Side-chain edits in a minibinder against a bacterial OB-fold protein

Our starting design is an 88-residue minibinder that rests its second helix, its third strand and the nearby loops against a bacterial OB-fold domain-containing protein. Every structure here is a computed model, and every binding outcome is a prediction drawn from such models, not a measurement.

Target: MKSFVLCLLLPLLHYQQPAYTIGEVMRKARQLHSDSTTVQITGYIIKKVGETDYMFEDKTAEIRVDIDPKFMPQRPVSDKEAVVIKALVQYEVNKPITLKVNQPVVNQ

Starting binder: QPPPIIEVPPGAGEEEVLADVRRRVREQIEVSSREGTTFILRVPKENASLEVRRRIRDILGEEVGYNGFYMSFADPDYVNFKVSPPPQ

Co-folded model of the target and the binder:
């Protein structure tokens, strides 16, 4: 039982996904896109720029994100409140890197 | 060939910076669209208050579309916008 409990704790530590910064995503974008990695980023939704498009910002960069309305919180999101997004990285040669949110946005 | 750099001089007033940025960006977009190249707009962090950099972001959004650039704060001294205008 003691060894079994220790083994269970290791998966719990693994489930604490490290947050990416937008800058880290930009540096690793080709790999993250190729691997279909969902990145978790804490930041601010600061401007709606299309029907499902927003500008999203952290301390390292600002990037365009596509957020289907079904993933938006029901209460309005202030640009002064941090949110956590989980997104796929969209990478294409000679185009800016963007994100596509694939899980519900969480207020912090 | 390194990408062209538009550098905002330090110490200018906010409205003067924004007017200069819009003019210089439009001129460079014409060149970069013709050549199929990117360029960098570099703003000293002392001139890049939250309001100023967001207004510059919106200038770029109007000129090349919001998917035509990105902004990075990773440089300790500058806010950098990397701009990819659509080709002519």

From the binder's helix, Arg53 and Arg54 form salt bridges with target Glu57, and Arg57 with target Glu62. Further along the binder, Met71 and Phe73 make backbone hydrogen bonds to the target, while Tyr66 and Tyr70 lie on nonpolar patches. This design is our first baseline, the best so far, against which an edit is judged.

Binder Met71 lies against target Glu62, and their backbones share a hydrogen bond. Does M71N improve binding, or is it a liability? It's a predicted liability, and the model cannot place the binder reliably. Asparagine offers the same backbone, so the loss probably comes from its shorter, more polar side chain, which is also less suited to a strand.

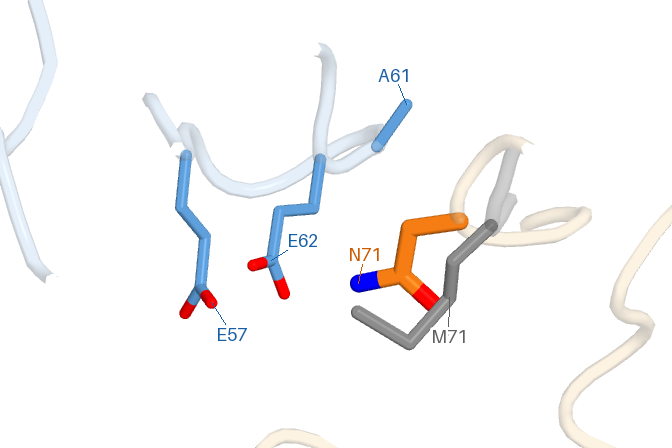
M71N laid onto the baseline pose, with the old side chain gray, the new one orange, and target Glu57, Ala61 and Glu62 blue. Throughout, dashed lines are the polar contacts of just the one model drawn; only those that persist from model to model count as bonds in the text.

In a binder loop, Tyr66 covers target Val49 and Met55, and Asn67 meets target Arg64. With Y66W and N67I, is binding tightened or loosened? Loosened, by the look of the prediction, with no dependable arrangement. The larger ring may fit poorly, or isoleucine may be a poor neighbor for arginine; we cannot separate the two.

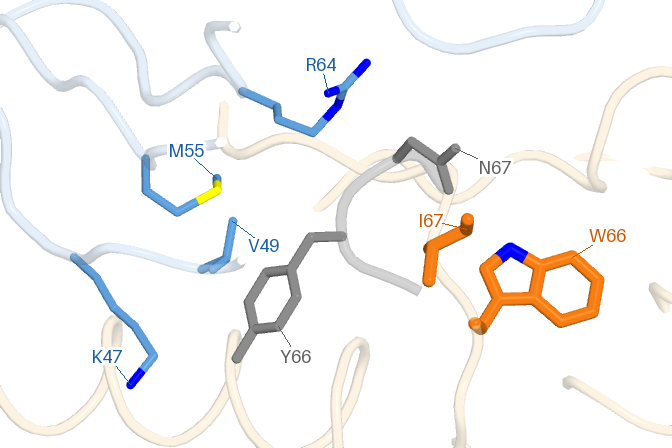
Y66W and N67I on the baseline pose, beside target Val49, Met55 and Arg64.

Binder Leu50 only grazes target Glu57, while Tyr70 rests on target Met26 and Pro96. Do L50T and Y70F weaken or strengthen the association? They are predicted to strengthen it, and both enter the baseline. Phe70 keeps the same partners, and Thr50 has no consistent contact. Elsewhere, binder Arg53 gains a salt bridge to target Glu62, and Ala74 a backbone hydrogen bond to target Thr60, although Arg57 comes near the like charge of target Lys47. The binder may be seated a little differently.

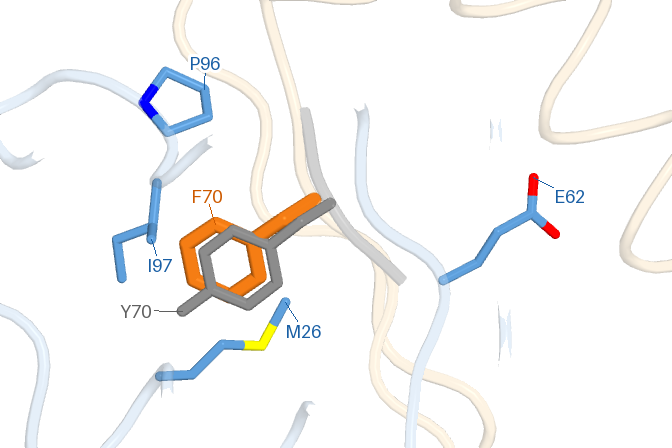
Y70F with target Met26, Glu62, Pro96 and Ile97.

Binder Asp58 sits against target Lys47. Would D58S hurt the binder's grip? Yes, predicted binding weakens sharply, and no clear pose emerges. Serine is shorter and uncharged, so it plausibly gives up an attraction to the lysine.

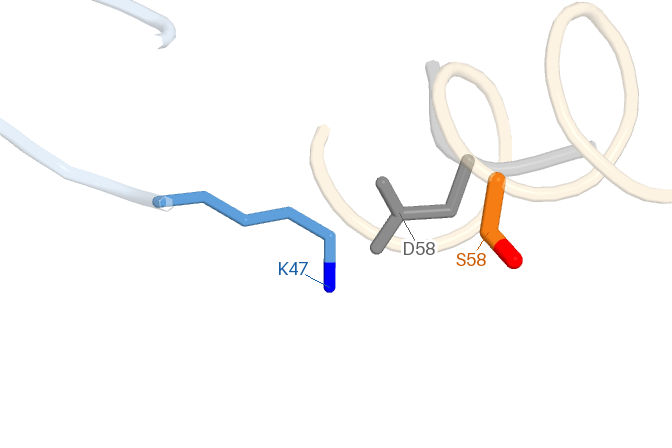
D58S on the baseline pose, beside target Lys47.

Binder Gly68 just brushes target Pro96. Does G68I improve binding, or is it a liability? It's a serious liability in the model, which leaves the binder's position uncertain. The loop may need a backbone shape that glycine adopts easily, or lack room for a branched side chain.

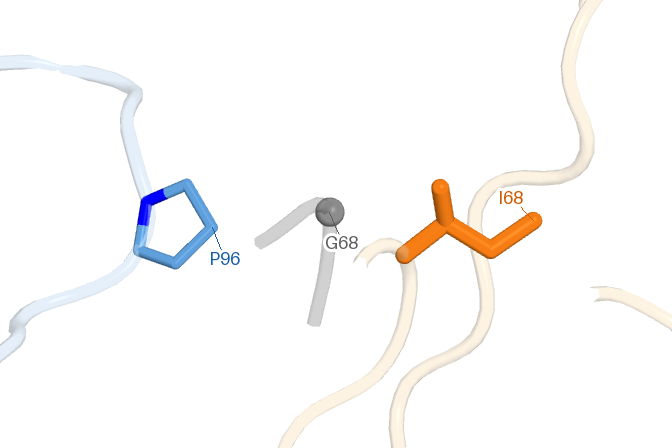
G68I near target Pro96.

Return to binder Tyr66, on target Val49 and Met55, and Met71, on target Glu62. With Y66F and M71G, is binding tightened or loosened? Greatly loosened, the prediction says, with no trustworthy placement. Glycine removes a side chain and can destabilize a strand, but the missing tyrosine hydroxyl could matter too.

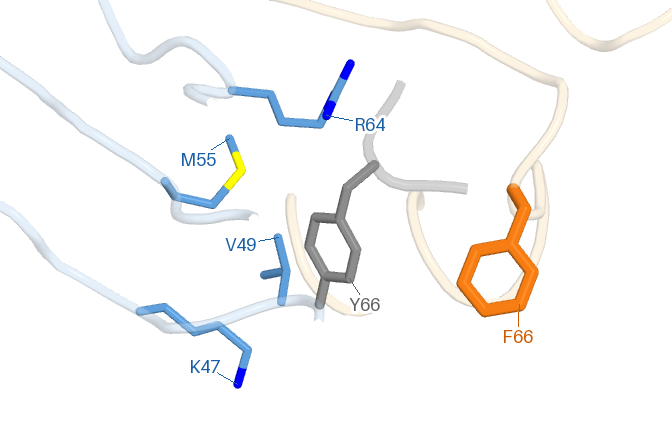
Y66F on the baseline pose, beside target Val49 and Met55.

Now change binder Met71 alone, still beside target Glu62. Does M71E weaken or strengthen the association? It weakens the computed association greatly, and the binder finds no convincing seat. Placing one carboxylate next to another probably causes repulsion, on top of losing methionine's nonpolar contact.

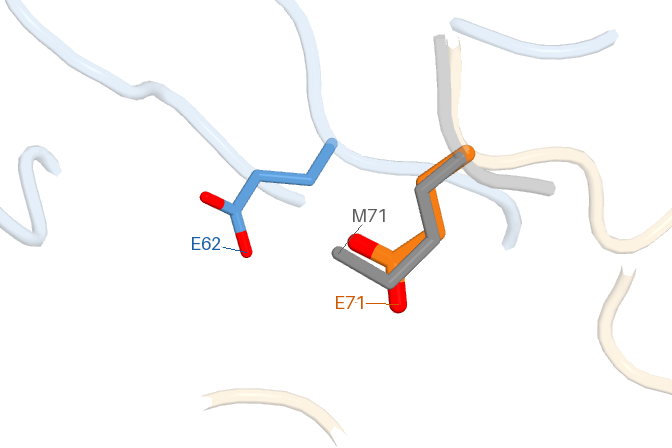
M71E on the baseline pose, beside target Glu62.

Binder Arg53 pairs with target Glu57 and Glu62, the latter also Met71's neighbor. Would R53L with M71R hurt the grip? Yes, binding is expected to be far weaker, and the pose is unresolved. Leucine cannot form those salt bridges, and a new arginine at 71 apparently does not compensate; it may do harm itself.

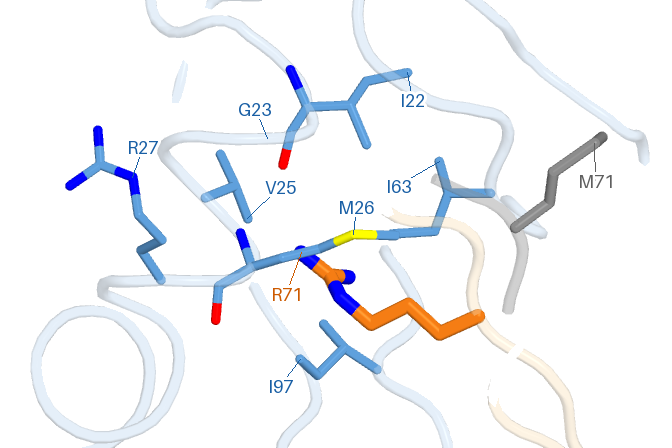
M71R on the baseline pose, with target residues including Met26, Arg27, Ile63 and Ile97.

Binder Arg54 touches target Ile46 and pairs with target Glu57. Binder Phe73 nestles among target Glu57, Lys59, Thr60 and Ala61. Do R54E and F73Y improve binding, or are they a liability? They're a large predicted liability, yielding no reliable complex. Reversing the charge likely turns attraction into repulsion, and the added hydroxyl may crowd the ring's site.

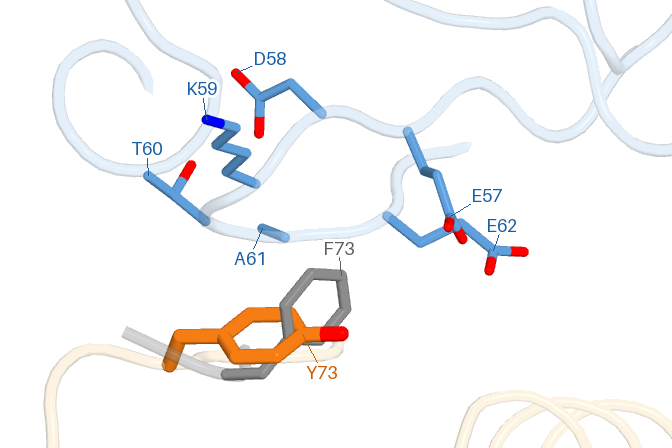
F73Y on the baseline pose, beside target Glu57, Lys59, Thr60 and Ala61.

Binder Arg53 bridges to both target glutamates, while Arg57 pairs with target Glu62 and lies along target Met55, near Lys47. With R53H and R57N, is binding tightened or loosened? Much loosened, according to the model, which settles on no firm pose. Both replacements are shorter and largely uncharged, so the glutamates presumably lose partners.

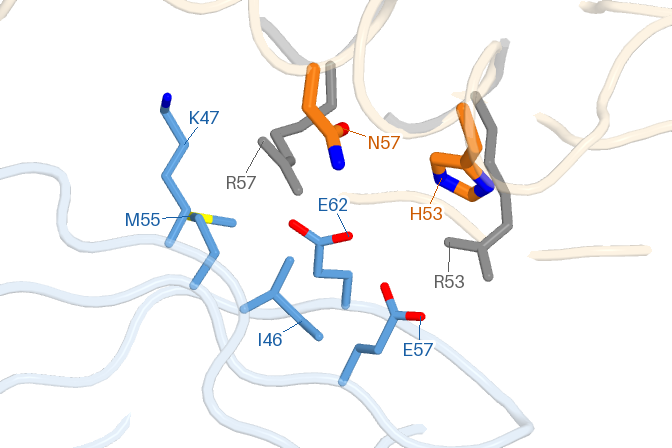
R53H and R57N on the baseline pose, beside target Lys47, Met55, Glu57 and Glu62.

Binder Phe69 makes only a glancing contact with target Pro96. Does F69I weaken or strengthen the association? It weakens it markedly in the prediction, leaving the placement in doubt. So small a contact does not explain this; perhaps the ring supports the binder's own fold.

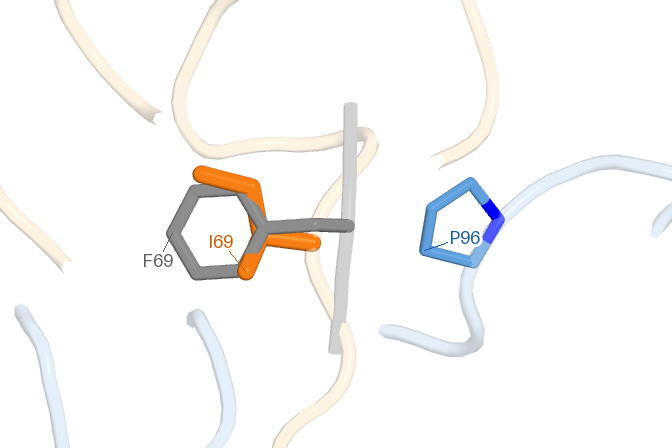
F69I on the baseline pose, near target Pro96.

Take binder Arg57 again, with its salt bridge to target Glu62, and Ala74, whose backbone bonds to target Thr60. Would R57N with A74L hurt the grip? Yes, modelled binding falls steeply, with no well-defined complex. Both trials containing R57N fare badly, which fits a need for that salt bridge, but neither isolates it, and leucine's bulk may contribute here.

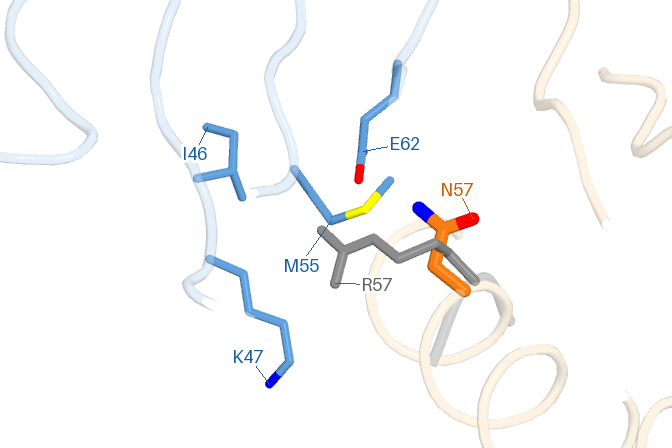
R57N on the baseline pose, beside target Lys47, Met55 and Glu62.

Binder Ser84, in a loop near the end of the chain, touches target Pro96. Does S84F improve binding, or is it a liability? It improves predicted binding greatly and joins the baseline. Phe84 spreads across target Asn94, Lys95 and Pro96, and binder Arg57 is no longer close to target Lys47. Aromatic rings sit well against proline and the hydrocarbon part of lysine, so broader coverage of this loop is the likely reason.

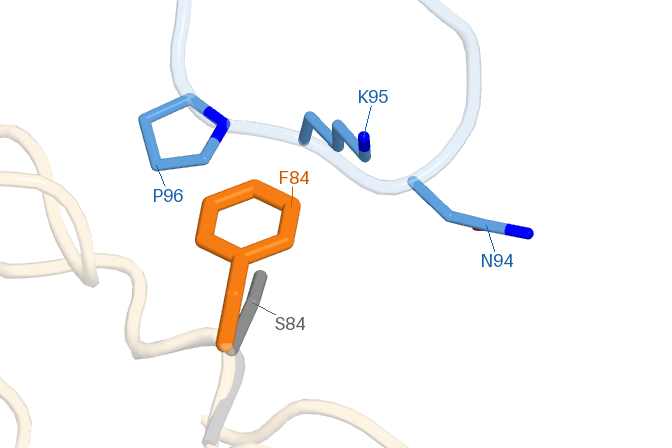
S84F with target Asn94, Lys95 and Pro96.

Binder Arg54 contacts target Ile46 and Glu57, while Ser72 skims target Met26, Thr60 and Ala61. With R54F and S72A, is binding tightened or loosened? Loosened considerably, by the look of the model. Phe54 keeps the isoleucine contact but loses the salt bridge, Ala72 no longer reaches target Met26, and binder Arg57 stops lying snugly against target Glu62. The lost charge is a plausible cause, though the edits are not separated.

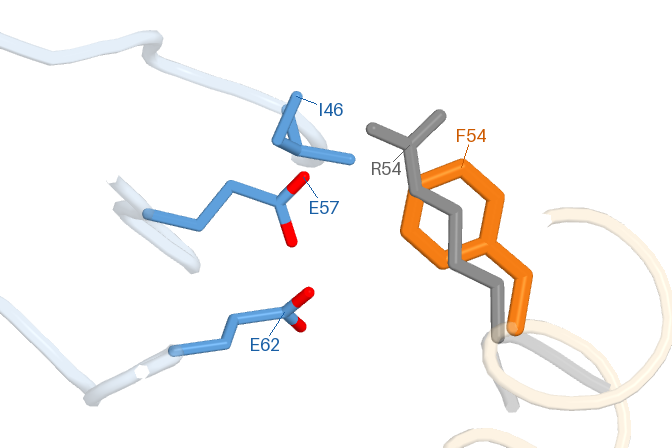
R54F with target Ile46, Glu57 and Glu62.

Binder Asn67 meets target Arg64, and Phe70 covers target Met26 and Pro96. Do N67D and F70Y weaken or strengthen the association? Neither: predicted binding is about the same, and the baseline stays. Both positions keep their partners, and the aspartate gains no salt bridge. Unless the effects cancel, the hydroxyl at 70 matters little.

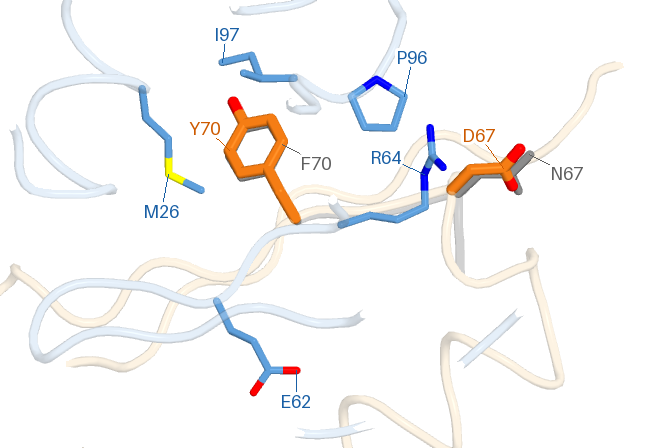
N67D and F70Y with target Met26, Arg64 and Pro96.

Binder Thr50 has no lasting contact with the target. Would T50L hurt the grip? Yes, it is predicted to weaken binding. Leucine again grazes target Glu57, and binder Ala74 loses its hydrogen bond to target Thr60. This lone reversal suggests that threonine contributes to the earlier gain, perhaps by letting the binder settle more favorably.

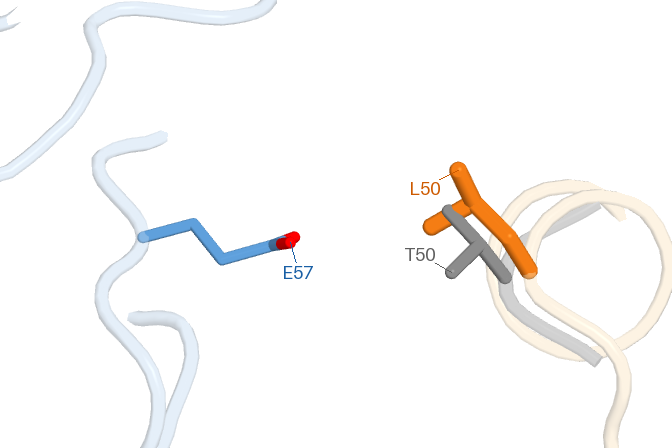
T50L near target Glu57.

The best design of the series therefore carries L50T, Y70F and S84F. It is predicted to bind far better than the start, and its interface is modelled with confidence.

Final binder: QPPPIIEVPPGAGEEEVLADVRRRVREQIEVSSREGTTFILRVPKENASTEVRRRIRDILGEEVGYNGFFMSFADPDYVNFKVFPPPQ

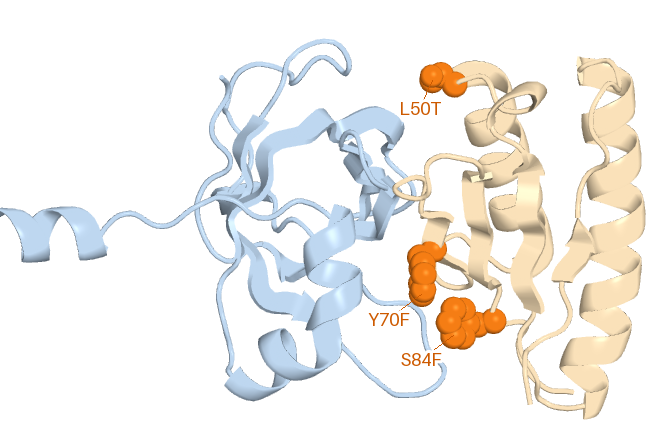
The whole final complex, with the target pale blue, the binder pale orange, and the side chains changed by L50T, Y70F and S84F as orange spheres.

So what does this target want? The predictions favor a binder helix with arginines at 53, 54 and 57 facing target Glu57 and Glu62, and aspartate at 58 beside target Lys47. They favor aromatic rings around that charged region: Tyr66 on target Val49 and Met55, phenylalanine or tyrosine at 70 on target Met26 and Pro96, Phe73 around target Thr60, and Phe84 across target Asn94 to Pro96. Binder Met71, Phe73 and Ala74 add backbone hydrogen bonds. Support for the arginines, Tyr66 and Phe73 comes from paired edits, so their individual shares are uncertain.

The predictions disfavor removing or reversing the helix's charges and replacing binder Met71 with a short polar or acidic residue. They also favor keeping binder Thr50, Gly68 and Phe69, a reminder that a residue with little target contact is not necessarily free to change.